# Reading side-chain swaps in a minibinder against ClpS

The target was the bacterial ATP-dependent Clp protease adaptor ClpS.

Target sequence: MLEPLYHLVLLDDDQHTYAYVIEMLGKIFGYGREKSFALARIVDTAGRVVVETADHERVTLDQGKIHGYGPDPRIPTSKGSMSAVVEAADGS

Starting binder sequence: DEKLTGLDPPLTGRPMTVKEMVEFILAAVKLFKEEPGNISPEEKEQFRAMLRKILASPKAKEVLAALRKEPNGEKIIETLRKIVTGEIQ

Backbone model:
Amino acid sequence: MLEPLYHLVLLDDDQHTYAYVIEMLGKIFGYGREKSFALARIVDTAGRVVVETADHERVTLDQGKIHGYGPDPRIPTSKGSMSAVVEAADGS
Amino acid sequence: DEKLTGLDPPLTGRPMTVKEMVEFILAAVKLFKEEPGNISPEEKEQFRAMLRKILASPKAKEVLAALRKEPNGEKIIETLRKIVTGEIQ
Repeated sequence: MLEPLYHLVLLDDDQHTYAYVIEMLGKIFGYGREKSFALARIVDTAGRVVVETADHERVTLDQGKIHGYGPDPRIPTSKGSMSAVVEAADGS
Repeated sequence: DEKLTGLDPPLTGRPMTVKEMVEFILAAVKLFKEEPGNISPEEKEQFRAMLRKILASPKAKEVLAALRKEPNGEKIIETLRKIVTGEIQ
């Protein structure tokens, strides 16, 4: 019984700050500051970053947490959450 | 760019400064060396790709010079090389 894996991919946008991403990843995933900072740097530089690889139920649940985290109060024009997409992991 | 109006740096996609590159390297080396179980294989490859990009950049010489000023800087640079080449998983 092989369970398929999915990537949860955080997408870049200019309506959120590094501080926001670090806080969000720490809150949702429990990641330490070094890991959260490194992931934030990657999404800023590359436009996207895989933040989780897990079964479909887990990544879908955590996608909802990202989409519900809210606007960045540090940016007055921020109107909502960051975006994340679910992608099938390699080999599908 | 000097026209930024936000209170904190947003995710603008602007090029990294030398300081930011050094900060990323220090974080990645720490994660690989001290917390390897906290990095999935997919995350390791994302970190390697960024490390390779930094070392291929026109700022790489300045980045290495800055790393040599860190405590244990030569050891950090050797660990960085091993991560990038795959000698450290």

All structures and outcomes described here were computed from models of the binding interface, and none was measured.

## 1. E20L

With E20L, the modelled complex seemed more loosely bound. In the binder's first helix, E20 had rested against target R41 and formed a salt bridge with it. Leucine has no charge to offer and only grazed the arginine, which probably explained the loss. The starting design remained the incumbent, the best design so far.

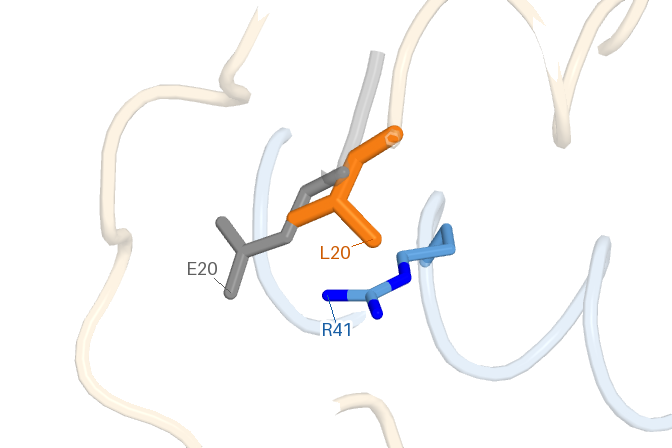
E20L beside target R41, with the old side chain in gray, the new one in orange and the target in blue. Only one of the repeated predictions is pictured each time, with dashes for its possible hydrogen bonds; the discussion ignores those that don't recur across predictions.

## 2. E23D

The prediction for E23D was essentially unaltered binding to the target. This first-helix swap shortened the side chain but kept its charge, and aspartate lay against target F37 as glutamate had. The extra length appeared dispensable, and the incumbent stayed.

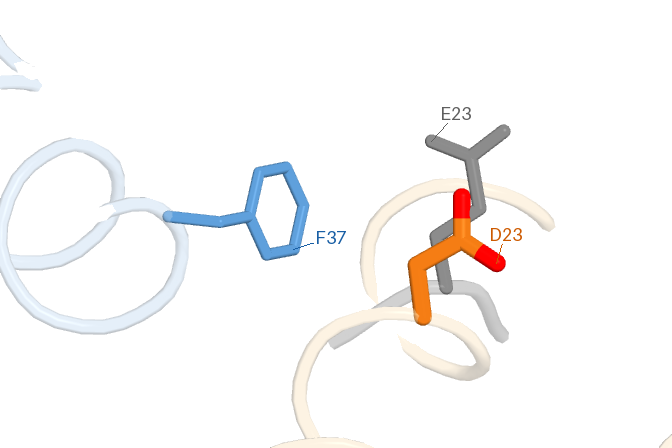
E23D next to target F37.

## 3. Q46Y

For the Q46Y mutant, the interface was predicted to bind far worse. Q46, in the binder's second helix, had touched target V50 and hydrogen-bonded to its backbone. The mutant could not be placed reliably, so its contacts were unknown, but a rigid ring may have been unable to reproduce glutamine's fit against that strand. Q46 was kept.

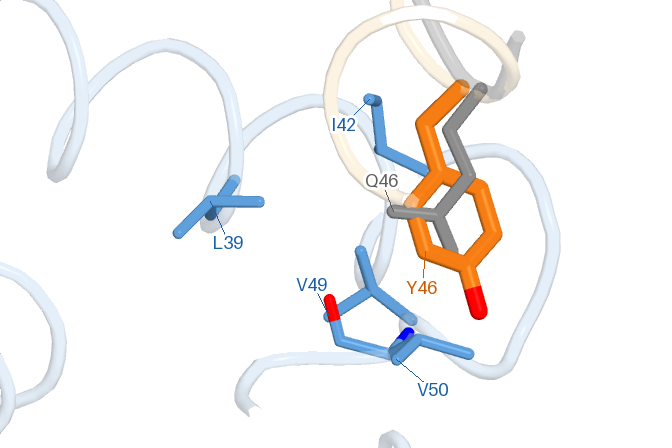
Q46Y overlaid on the incumbent's pose, with target L39, I42, V49 and V50.

## 4. F47Y

Relative to the incumbent, F47Y was expected to bind about the same. In the second helix, F47 had nestled against target A38, L39 and I42; tyrosine let go of L39. Binder N38 and E43 also lost their bonds to target K35, while binder L4 and S40 reached target R33 and T53, respectively. These shifts may have cancelled out, and the swap was not adopted.

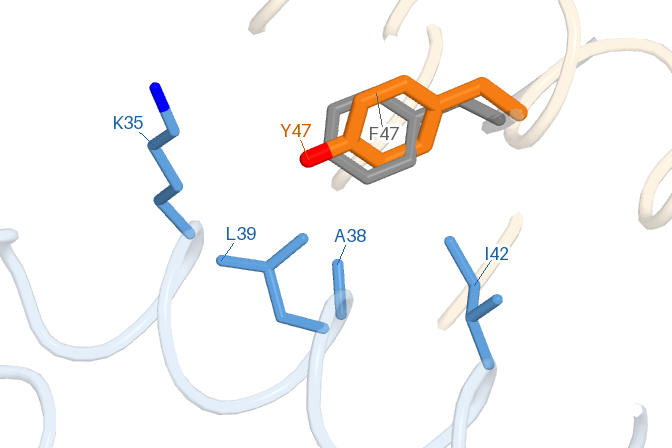
F47Y among target K35, A38, L39 and I42.

## 5. E43R

With E43R, the computed complex seemed far more loosely bound. E43, in the binder's second helix, had formed a salt bridge with target K35. No dependable arrangement emerged for the mutant, though reversing the charge plausibly turned attraction into repulsion. The incumbent kept its glutamate.

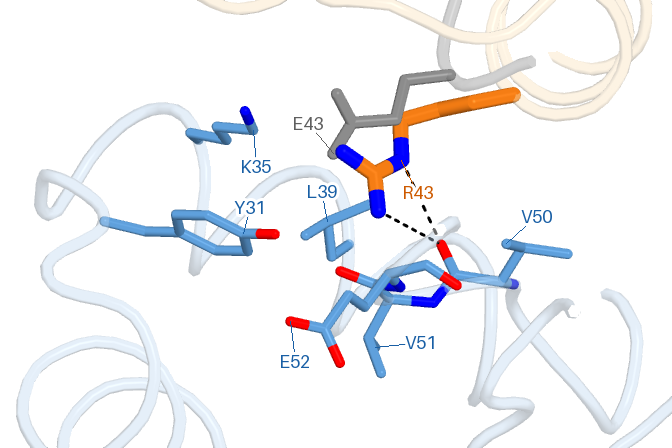
E43R with target Y31, K35, L39, V50, V51 and E52.

## 6. E43K

Modelling E43K gave severely impaired binding to the target. Lysine likewise removed the acidic partner of target K35, and the binder's placement was again uncertain. The similar results for two differently shaped bases pointed to charge as the likely cause. The swap was discarded.

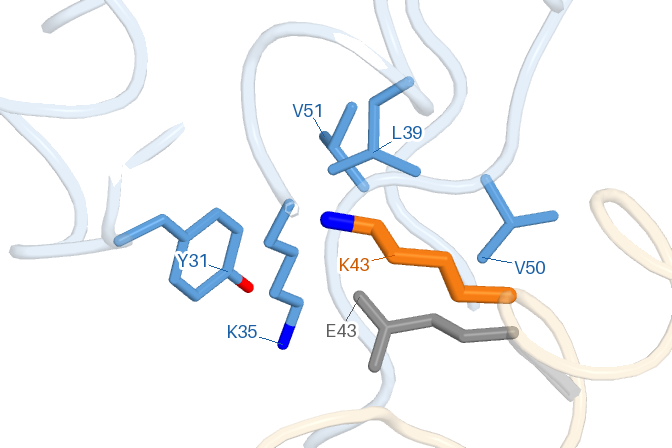
E43K overlaid on the incumbent's pose, with target Y31, K35, L39, V50 and V51.

## 7. E20Q

For the E20Q mutant, the modelled interface bound much as before. Glutamine stayed against target R41 without the salt bridge, but binder E23 now paired with that arginine, and binder L7 met target I22. Unlike leucine, glutamine preserved the packing, and the neighboring acid may have covered for the missing charge. The incumbent was unchanged.

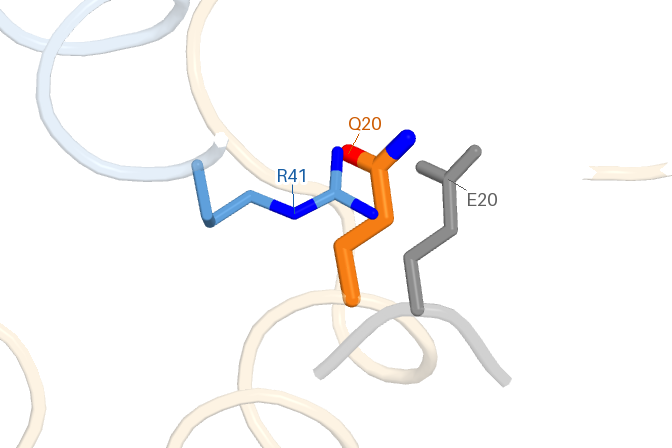
E20Q beside target R41.

## 8. L7F/F24N

Compared with the incumbent, L7F/F24N was predicted to bind far worse. Binder loop residue L7 had made no lasting contact, whereas F24 in the first helix had pressed against target A38, R41 and I42. The mutant yielded no trustworthy pose. Replacing that ring with a small polar group was the likelier culprit, but the effects could not be separated, and both swaps were dropped.

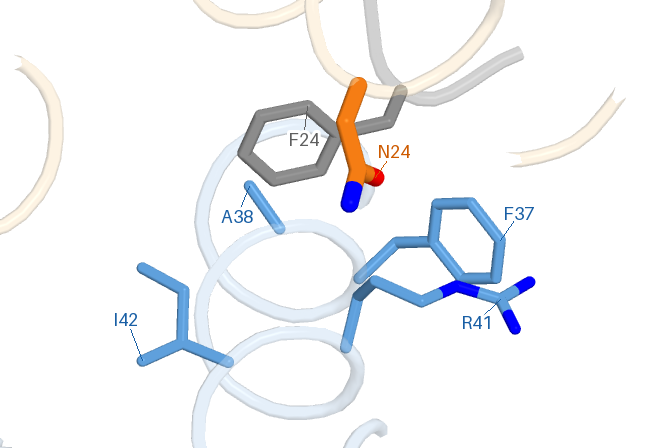
F24N with target F37, A38, R41 and I42.

## 9. M50L

With M50L, the predicted complex seemed more tightly bound. Methionine in the second helix had touched target I42 and T45, while leucine touched R41 and I42. Leucine is similarly hydrophobic but branched and less flexible, so it may have settled against this target helix more readily. The mutant became the incumbent.

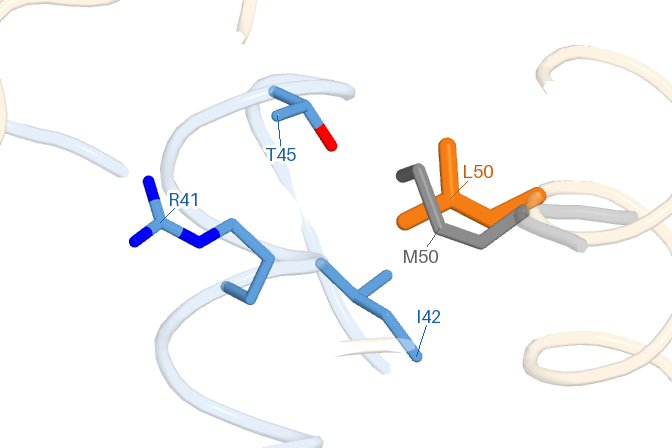
M50L near target R41, I42 and T45.

## 10. G86E

The computed result for G86E was improved binding to the target. This loop position near the binder's C-terminus had no persistent contact with ClpS before or after, so the contacts did not explain the gain. G86E was carried forward with M50L.

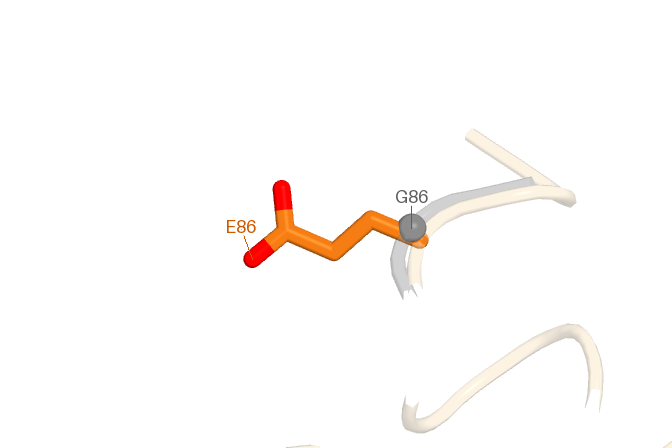
G86E, with no target residue near enough to be drawn.

## 11. F24V

For the F24V mutant, the interface was computed to bind far worse. Valine still reached target R41 but lost A38 and I42, and binder A27 came away from target F37. Since valine is also nonpolar, greasiness alone seemed insufficient: the site probably needed the breadth of the ring, which asparagine had also lacked. F24 stayed.

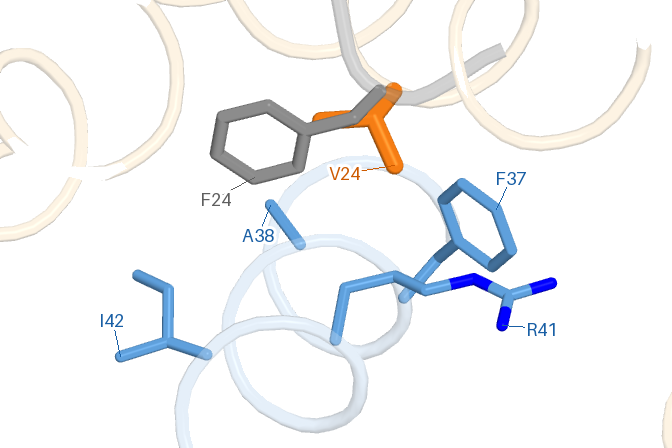
F24V with target F37, A38, R41 and I42.

## 12. A27V

Relative to the incumbent, A27V was expected to bind better. Alanine in the first helix had touched target F37, and valine extended that contact to target E34. Binder E42 also picked up target T53. The modest added bulk probably filled spare room between the binder and target helices, and A27V joined the incumbent.

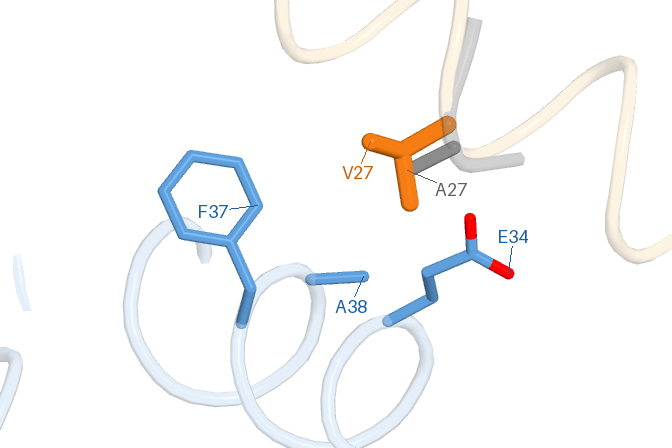
A27V facing target E34, F37 and A38.

## 13. E20V

With E20V, the complex seemed more loosely bound in the model. Valine leaned on target R41 but could not form the salt bridge. Binder M16 lost target T45, and binder E42 shifted from target T53 to V50. Taken with leucine and glutamine, this suggested that position 20 suited a polar side chain beside the arginine. E20 was retained.

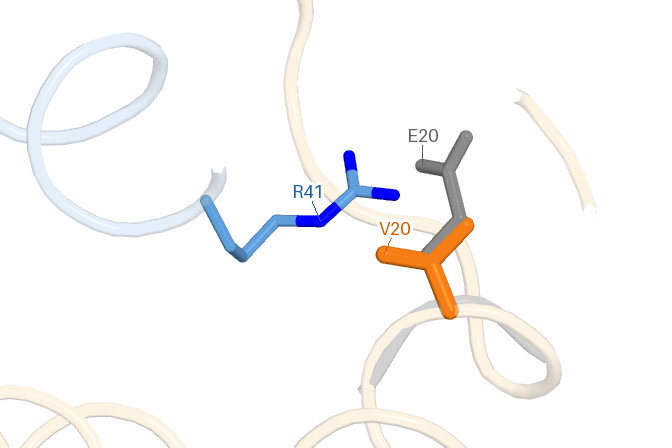
E20V beside target R41.

## 14. E2I/P9E

The prediction for E2I/P9E was improved binding to the target. Both positions lay in the binder's N-terminal loop. E2 had made no stable contact, and I2 only brushed target E34. E9 kept the main-chain hydrogen bond that P9 had made with target Y18. These contacts left the gain unexplained, and neither swap could be credited alone. Both entered the incumbent.

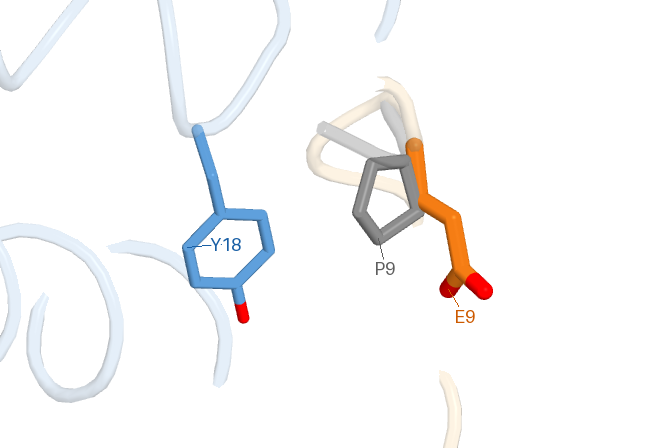
P9E next to target Y18.

## 15. V27M

For the V27M mutant, the interface was predicted to bind worse. Methionine met target E34 and F37 just as valine had, but binder L7 lost its contact with target I22. With valine ahead of both alanine and methionine, the space seemed to suit an intermediate size, and the longer chain may have disturbed nearby packing. V27 stayed.

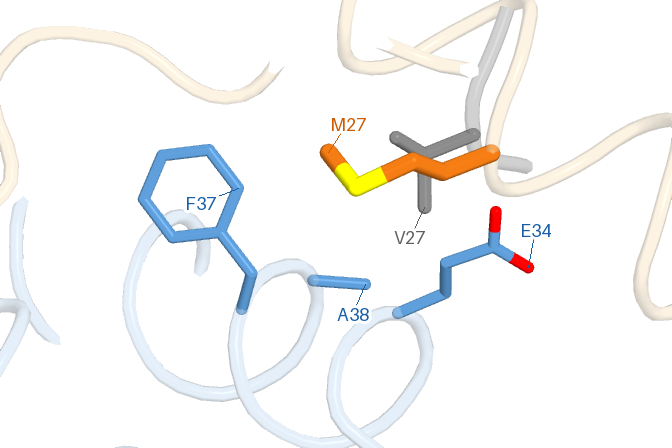
V27M facing target E34, F37 and A38.

## 16. L11W

Against the incumbent, L11W was expected to bind far worse. Binder loop residue L11 had lain against target T17, Y18 and D44, with a main-chain hydrogen bond to H16. Tryptophan spread across target D12, Y18, V21, V43, D44 and M82, but that bond disappeared, as did the backbone bonds from binder E9 to target Y18 and binder T12 to target D44. The bulky ring probably pushed the loop out of register, costing more than its wider contact returned. The swap was rejected.

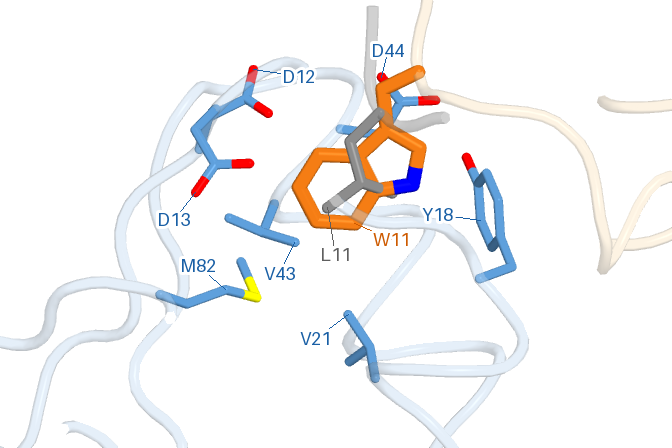
L11W among target D12, D13, Y18, V21, V43, D44 and M82.

## 17. T12S

With T12S, the modelled complex seemed about as tightly bound. Threonine and serine both made a backbone hydrogen bond from this loop position to target D44, so threonine's extra methyl group apparently mattered little. The incumbent kept T12.

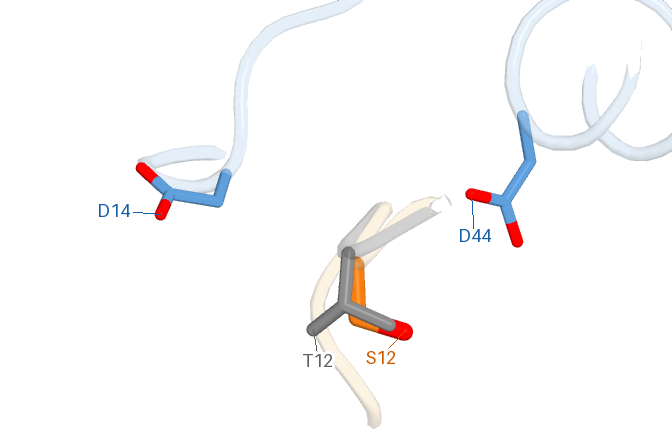
T12S near target D14 and D44.

## 18. E43R

Modelling E43R on the updated incumbent gave greatly impaired binding to the target. Arginine hydrogen-bonded to target Y31 and the V51 backbone and touched L39, but it put a positive charge beside K35, where glutamate had formed a salt bridge. Binder E23 also lost its bridge to target R41, and binder V27 left target F37. The new contacts apparently could not offset the reversed charge, in keeping with the earlier swaps here. E43 stayed.

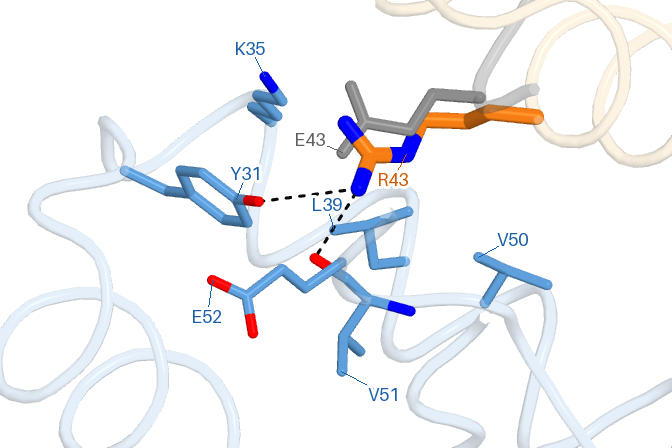
E43R with target Y31, K35, L39, V50, V51 and E52.

## The best design and what ClpS asks of a binder

The best design carried E2I/P9E/A27V/M50L/G86E. It was predicted to bind far better than the start, and its interface was modelled with confidence.

Final binder sequence: DIKLTGLDEPLTGRPMTVKEMVEFILVAVKLFKEEPGNISPEEKEQFRALLRKILASPKAKEVLAALRKEPNGEKIIETLRKIVTEEIQ

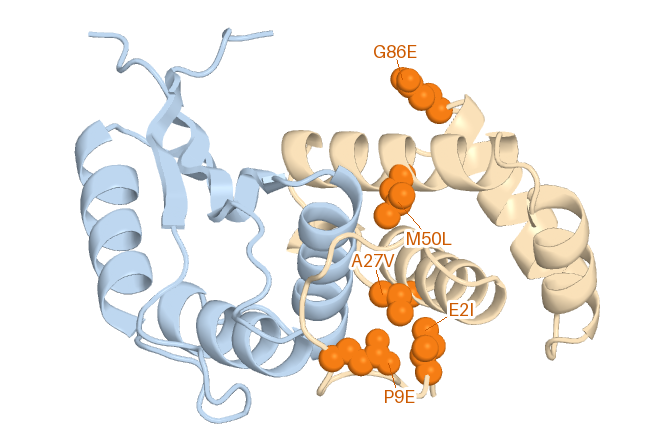
The whole final complex, with the target in pale blue, the binder in pale orange and side chains that differ from the start as orange spheres.

The predictions favored a hydrophobic face fitted to the target helix around F37, A38, L39 and I42. On the binder, that meant a broad phenylalanine at 24, a compact valine at 27, leucine at 50 and an aromatic ring at 47, where phenylalanine and tyrosine fared alike.

Around that face, they favored complementary polar groups: an acid at binder position 43 for target K35, glutamate or glutamine at 20 for target R41, and glutamine at 46 for the backbone of target V50. The binder's N-terminal loop added backbone hydrogen bonds to target H16, Y18, A19 and D44, with leucine fitting at 11 and either threonine or serine at 12. G86E and the E2I/P9E pair were favored without a clear structural reason.

The changes to avoid, according to the models, were a positive charge at binder position 43, an aliphatic residue at 20, a small side chain at 24, and oversized replacements at 11, 27 or 46. Touching more of ClpS brought no predicted benefit when it cost the loop its backbone bonds or set like charges together at target K35.